Redesigning a nanobody interface against a DUF6794 domain-containing protein

The target was a DUF6794 domain-containing protein from a Methylobacteriaceae bacterium, and the binder was a nanobody. The site posed a mixed chemical problem. Nearly all of it is helical, and it offers greasy side chains (target L24, L36, L38, Y40, M42 and W43) beside polar and charged ones (target D21, Q35, R45, N46 and R49). A binder has to cover the first group without leaving the second poorly matched. Structures and outcomes alike were computed by a structure prediction model; none was measured.

Target sequence: MMESEARFEIEELVEKLTPEDRKLLRDMSESELIQLHLGYGMWLRNQFRRGELPHLFKSCSARIRSEDRSFDAISTVAIREIWLHIRAAR

Starting nanobody: QVQLVESGGGSVQAGGSLRLSCAASGYSLSTHIVAWFRQAPGKGDERVAVIWLEFGETNYADSVKGRFTISQDNAKNTVYLQMNSLKPEDTALYYCASDNGKGILVQFDNWGQGTQVTVSS

Predicted structure:
Amino acid sequence: MMESEARFEIEELVEKLTPEDRKLLRDMSESELIQLHLGYGMWLRNQFRRGELPHLFKSCSARIRSEDRSFDAISTVAIREIWLHIRAAR
Amino acid sequence: QVQLVESGGGSVQAGGSLRLSCAASGYSLSTHIVAWFRQAPGKGDERVAVIWLEFGETNYADSVKGRFTISQDNAKNTVYLQMNSLKPEDTALYYCASDNGKGILVQFDNWGQGTQVTVSS
């Protein structure tokens, strides 16, 4: 379950996406999310390194069960959480 | 005309080094993602290094991590691939590509023709 501060950050991120990008993300299957690793994923990792999304960063870091704590792993979790959020909206 | 041109390929013995260049003309790379790919005979394309030029973020394939370094010179509109500790399995056609600079999904829409790298034992 995502903490309320992290959910707020996700809501802000989704609000800043263009309608086209929201539709693209909503229509993606879970297996296709790896395709975002270089584009949106790189942008997210940069935000995390700069401290811009501290609550989302902490929440996603805590959800990793493996020893891989890299920004790659954290952004993978973050992308999935953002994707789940968009798909839950009507 | 927009164009990407690779240079710096050649033959080298294992353990040696080469530096590849990817120079753009007709547009600026400064807000783009640039990637180096390679294709060895009988294998599919492998993306070996990526740079997001606006922020300098990089990403590497595990097969080259620690040996290859991607970098930029925005004044020359050029991206480099420094290849150290070369192995025979690095033998491939190396080519670069740039994205369209838009959206959350990367689409590489400008491709170079490639430069051959041959590493002999």

In the starting design, CDR3 residues I104 and L105 covered the target's L24 and L36. I104 also touched D21 and Y40 and shared a backbone-to-backbone hydrogen bond with Y40, while L105 also lay against Q35. V106 and framework R47 met L38. From CDR2, V50 touched L38 and M42, W52 touched M42 and W43, F55 met N46, and E57 touched M42 and formed salt bridges with R45 and R49. This was the first working design.

1. The first mutant was F55D/E57Y/I104H, two replacements in CDR2 and one in CDR3. It was inferior by the score, by a wide margin, and the working design stayed. The model gave no trustworthy placement for the new side chains, so only the old contacts can be discussed. Binder I104 had sat among L24, L36 and Y40 of the target, and E57 had paired with R45 and R49. Histidine is more polar than isoleucine and tyrosine lacks glutamate's charge, so both losses may have contributed; the trial cannot separate them.

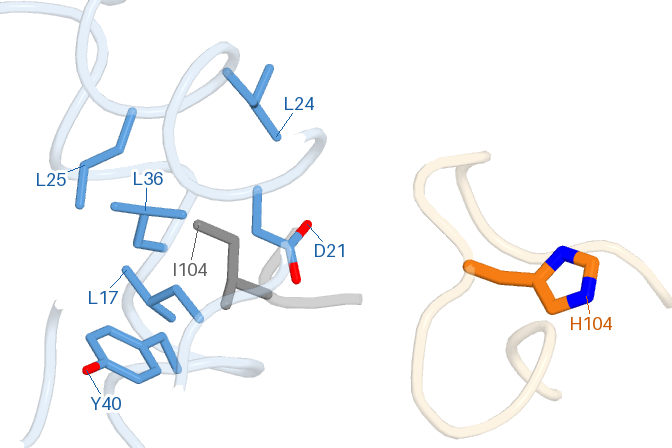
Close-up of I104H laid onto the earlier design's pose, with the old side chain gray, the new one orange, and target residues including D21, L24, L36 and Y40 blue. Each close-up shows one of several predicted models, with close polar atoms joined by dashes; a bond that most other predictions lack is treated as absent in the text.

2. Next came F55Y/I104V/L105K. Predicted binding was essentially unchanged, and the working design was kept. Y55 still touched N46 and added contacts with W43 and R50. K105 held its predecessor's contacts with L24, Q35 and L36 and gained a hydrogen bond to Q35. V104 kept D21 and Y40, with a new backbone hydrogen bond to D21, but no longer touched L24 or L36. A plausible reading is that valine, being smaller than isoleucine, gave up greasy contact that offset the gains.

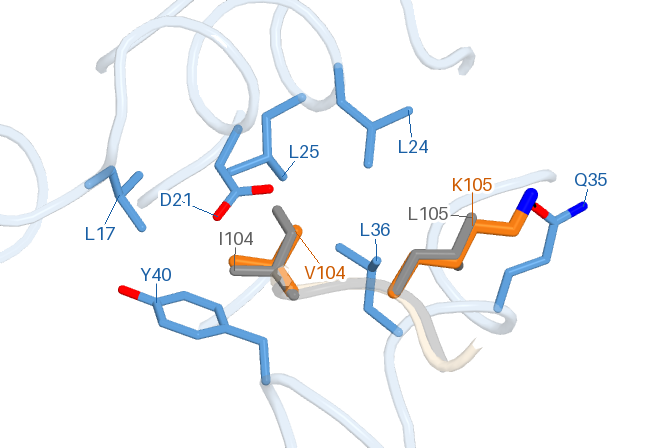
Close-up of I104V and L105K beside target residues D21, L24, Q35, L36 and Y40.

3. The third mutant, I33M/F55Y/G103V, paired a CDR1 replacement with one in each of the other two loops. The calculation neither favored nor disfavored it, and the working design was retained. Binder I33 had made only marginal contact with the target; M33 lay firmly against L38 and M42. Y55 kept N46 and reached R50. V103 touched W43 and shared a backbone-to-backbone hydrogen bond with Y40, whereas G103 had only grazed D21. Meanwhile the unedited I104 lost L24 and L36. The new contacts may simply have been paid for by those lost.

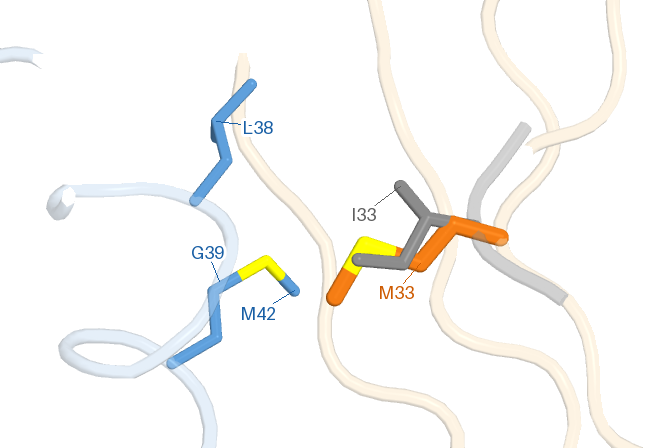
Close-up of I33M beside target residues L38, G39 and M42.

4. G103Y/I104A/L105W changed three consecutive CDR3 residues. Predicted binding was greatly reduced, so the working design stood. No reliable arrangement emerged for the altered loop. What had been there was clear: I104 against D21, L24, L36 and Y40, and L105 against L24, Q35 and L36. Alanine is much smaller than isoleucine and probably could not fill the same space, though two bulky aromatic replacements arrived with it and may share the blame.

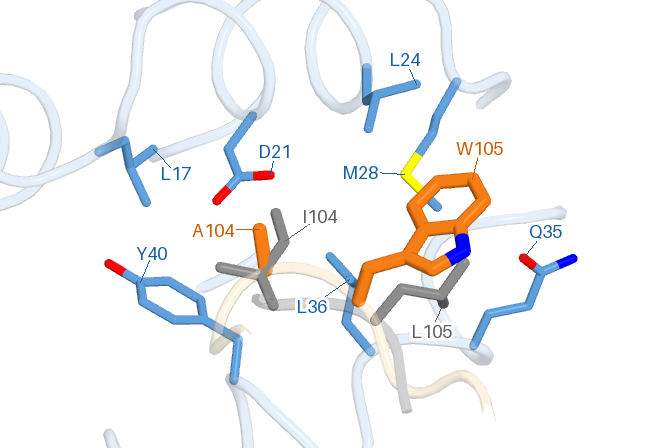
Close-up of I104A and L105W beside target residues including D21, L24, Q35, L36 and Y40.

5. F55Y/G103A/I104A brought the same alanine at position 104 with different companions. It was strongly disfavored by the calculation and was not carried forward. Once more the new side chains could not be placed with confidence. F55 had met N46, G103 had only brushed D21, and I104 had supplied the broad greasy contact. Y55 had already appeared in two mutants that held level, so it is an unlikely sole cause. The loss of isoleucine's bulk is a reasonable suspect, but G103A was not tested apart from it.

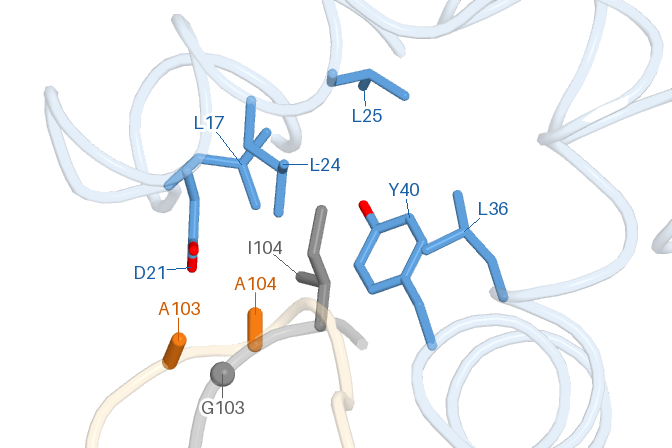
Close-up of I104A and G103A beside target residues including D21, L24, L36 and Y40.

6. F55D/E57R/F108L put a negative charge at position 55, reversed the charge at 57 and trimmed an aromatic in CDR3. This mutant was far inferior by the score, and the working design remained. The predicted pose was too uncertain to yield new contacts. Binder E57 had bridged to R45 and R49; an arginine there would bring positive charge towards positive charge, which probably hurt. F108 had no steady contact with the target, so the contacts say nothing about F108L.

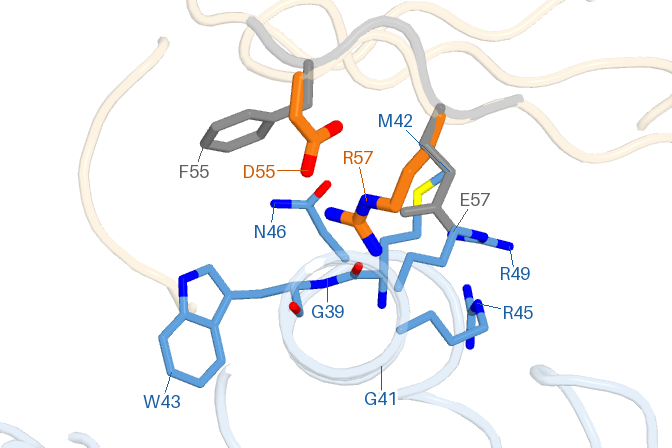
Close-up of E57R and F55D laid onto the earlier design's pose, beside target residues including M42, R45, N46 and R49.

7. In E57M/G103N/L105R, one replacement removed a charge and another added one. Predicted binding was reduced, plainly but not drastically, and the working design was kept. M57 touched M42, W43 and N46, but both salt bridges, to R45 and R49, were gone. N103 merely grazed D21, as glycine had. R105 kept L24, Q35 and L36 and gained a hydrogen bond to Q35. F55 lost its contact with N46. The likeliest inference is that methionine's extra greasy contact did not repay the lost charge pairing.

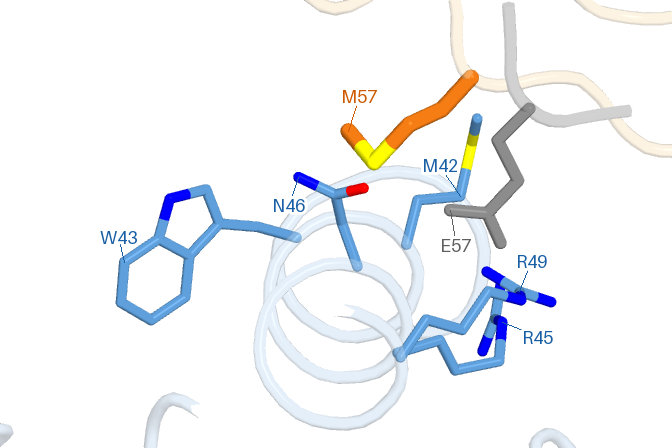
Close-up of E57M beside target residues M42, W43, R45, N46 and R49.

8. F55L/I104H/L105A replaced one CDR2 aromatic and two neighboring greasy residues in CDR3. The calculation disfavored it heavily, leaving the working design in place. The model did not settle on a dependable interface. Together, I104 and L105 had covered L24 and L36, with further contacts to D21, Q35 and Y40. A polar histidine and a small alanine would be expected to cover that greasy surface less well, although F55L changed at the same time.

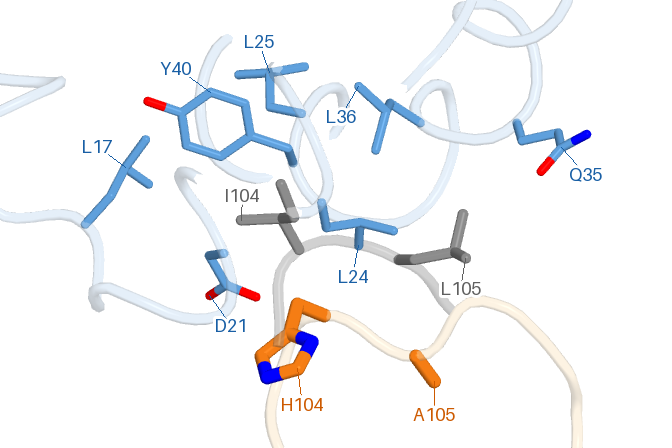
Close-up of I104H and L105A laid onto the earlier design's pose, beside target residues including L24, Q35, L36 and Y40.

9. F55Y/L105K/Q107K left I104 alone. This mutant was superior by the score, a clear step rather than a huge one, and it became the new working design. Y55 touched W43 as well as N46. K105 stayed against L24, Q35 and L36 and added a hydrogen bond to Q35, a polar partner that leucine could not use. Neither Q107 nor K107 had a steady target contact. Y55 and K105 had also been present in trial 2, which held level with I104V alongside, so the improvement cannot be credited to them alone.

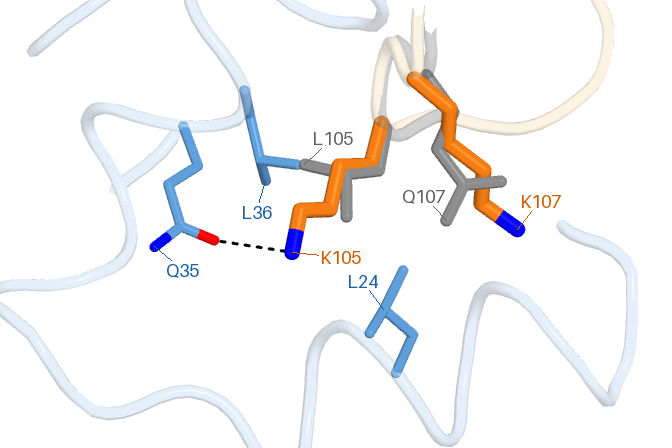
Close-up of L105K and Q107K beside target residues L24, Q35 and L36.

10. E57D/I104V/V106I, built on the new working design, made three conservative replacements. It was nevertheless expected to hurt badly, and it was set aside. D57 lost M42 and the salt bridges to R45 and R49, pairing with R50 instead while still touching N46. V104 kept D21, L36 and Y40 but lost L24. I106 stayed on L38, as V106 had. Aspartate is shorter than glutamate, which may explain the changed pairing; the contacts do not fully account for so large a drop.

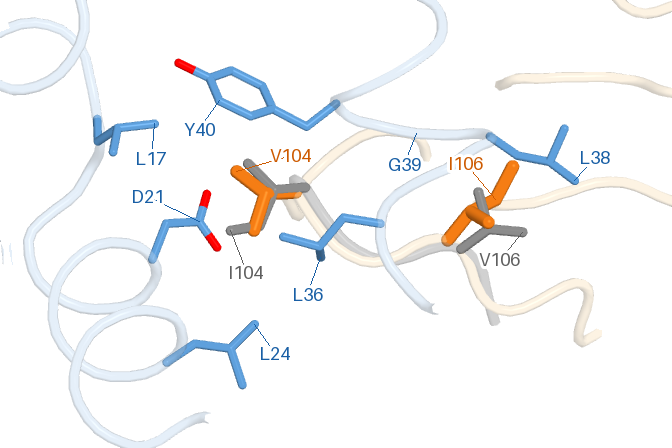
Close-up of I104V and V106I beside target residues including D21, L24, L36, L38 and Y40.

11. G103P/I104V/V106A altered CDR3 only. Predicted binding fell sharply, and the working design did not change. The edited loop had no pose worth interpreting. Before the edits, G103 had grazed D21, I104 had covered L24, L36 and Y40, and V106 had rested on L38. Alanine offers less greasy surface to L38 than valine, a possible contributor, but rigid proline entered the loop at the same time and the trial cannot divide the loss.

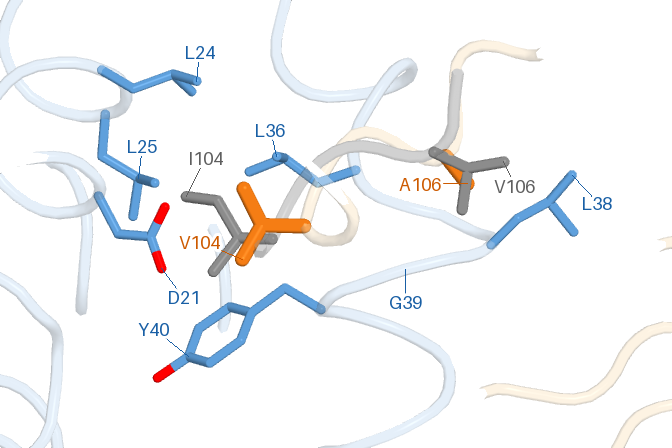
Close-up of I104V and V106A beside target residues including D21, L24, L36, L38 and Y40.

12. Y55R/E57L/F108E changed two CDR2 contact residues and one CDR3 residue without a steady contact. The mutant was inferior by a large margin, so the working design was retained. Its new side chains could not be located reliably. Y55 had touched W43 and N46, while E57 had touched M42, R45 and N46 and bridged to R45 and R49. Leucine cannot form those salt bridges, the simplest inference for at least part of the loss.

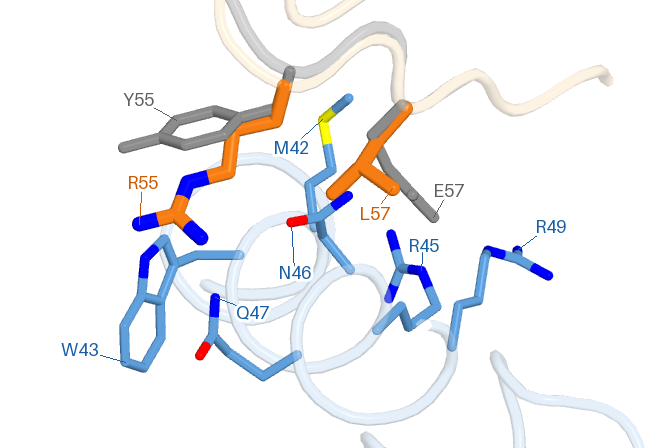
Close-up of E57L and Y55R laid onto the earlier design's pose, beside target residues including M42, W43, R45, N46 and R49.

13. N59Y/I104L/K105L swapped a polar CDR2 residue for an aromatic and adjusted two CDR3 positions. Predicted binding was moderately reduced, and the mutant was not adopted. N59 had hydrogen-bonded to H37 and touched L38; Y59 kept only L38. L104 lost L36, and L105 kept its greasy contacts but not the hydrogen bond to Q35. Elsewhere E57 gained a hydrogen bond to N46, while V50 lost M42 and Y55 lost W43. The loss of polar partners at H37 and Q35 probably mattered.

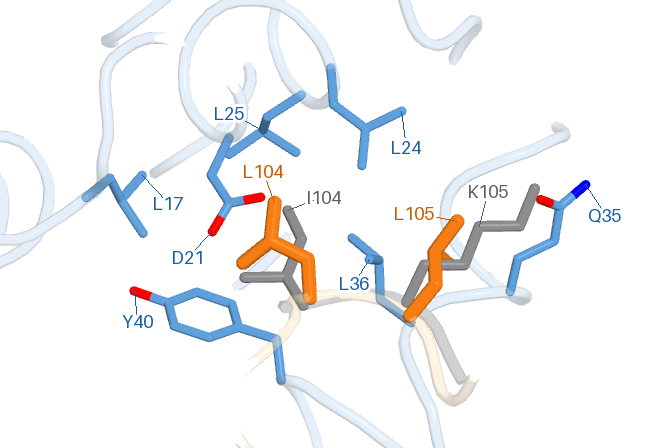
Close-up of I104L and K105L beside target residues including D21, L24, Q35, L36 and Y40.

14. W52S/G103H/F108W removed one tryptophan and introduced another. It was strongly favored by the calculation and became the working design. H103 touched and hydrogen-bonded to D21, which glycine had only grazed. S52 kept M42 but gave up W43, and W108 made slight contact with L38. I33 and Y55 both gained M42, while V50 lost its firm contact there. The polar match between H103 and D21 is a plausible source of the gain, but the three replacements were never separated.

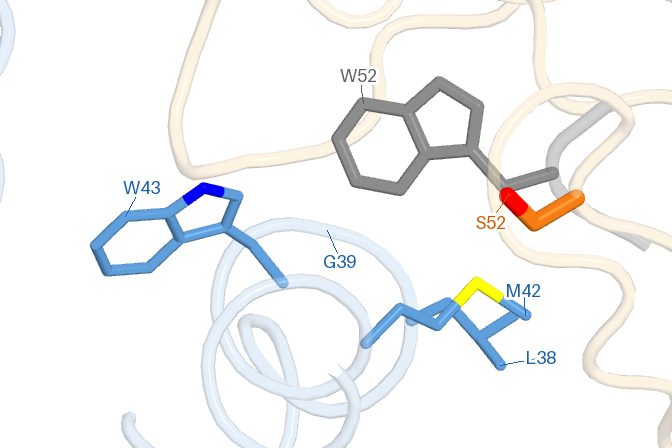
Close-up of W52S beside target residues L38, G39, M42 and W43.

15. E57M/N59D/I104M was built on that design. It proved far inferior by the score, and the working design stayed. M57 kept M42 but lost the salt bridges to R45 and R49. D59 only grazed H37, where N59 had rested on L38. M104 reached L17 and L25 in addition to D21, L24, L36 and Y40, yet lost its backbone hydrogen bond to D21, and K105 lost L24 and L36. More greasy contact at position 104 evidently did not compensate; the missing charge pairs are a likely factor.

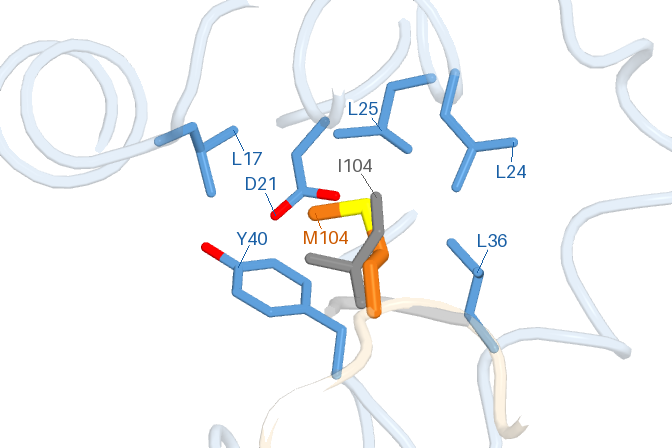
Close-up of I104M beside target residues L17, D21, L24, L25, L36 and Y40.

16. V50D/Y55R/N59D placed three charged residues in CDR2. The calculation disfavored the mutant by a wide margin, and it was not carried forward. The interface could not be modelled with confidence. V50 had lightly touched L38 and M42, Y55 had contacted M42, W43 and N46, and N59 had rested on L38. Aspartate's charge is poorly suited to greasy neighbors such as L38 and M42, so V50D and N59D may both have hurt.

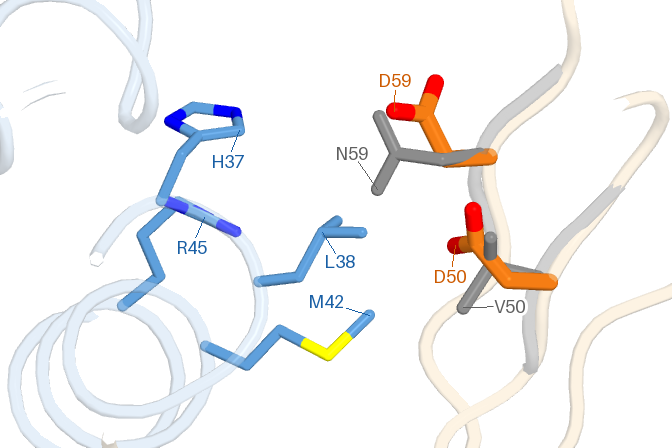
Close-up of N59D and V50D laid onto the earlier design's pose, beside target residues H37, L38, M42 and R45.

The best design overall was the trial 14 mutant, which carried W52S, F55Y, G103H, L105K, Q107K and F108W relative to the start. It was far superior by the score to the starting nanobody. In its modelled interface, K107 also formed a salt bridge with the target's E20.

Final design: QVQLVESGGGSVQAGGSLRLSCAASGYSLSTHIVAWFRQAPGKGDERVAVISLEYGETNYADSVKGRFTISQDNAKNTVYLQMNSLKPEDTALYYCASDNGKHIKVKWDNWGQGTQVTVSS

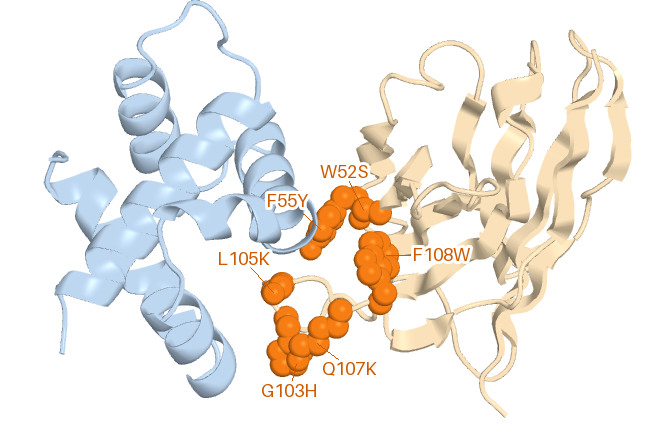
The whole final complex, with the target pale blue, the binder pale orange, and the side chains that differ from the start shown as orange spheres.

The predictions favored a greasy CDR3 center with polar partners around it. At position 104, isoleucine was never bettered: valine held level once but appeared in two heavy losses, and histidine, alanine, leucine and methionine all came with reduced predicted binding. Position 105 seemed to want a long side chain that could lie along L24 and L36 and still hydrogen-bond to Q35; lysine did this in the better designs, while arginine made the same contacts in a losing combination. Histidine at 103 suited D21, though its own share of the gain is unknown.

In CDR2, the predictions favored glutamate at 57, facing R45 and R49. Every replacement there lost, always in company, including the shorter aspartate. An aromatic at 55 was favored, with tyrosine in both improved designs; aspartate, leucine and arginine appeared only in large losses. Asparagine at 59 and valine at 50 and 106 were also best left alone, on thinner evidence. Against this target, the predictions advise against positive charge facing R45 and R49, negative charge beside L38 and M42, and undersized or polar side chains in the place of I104.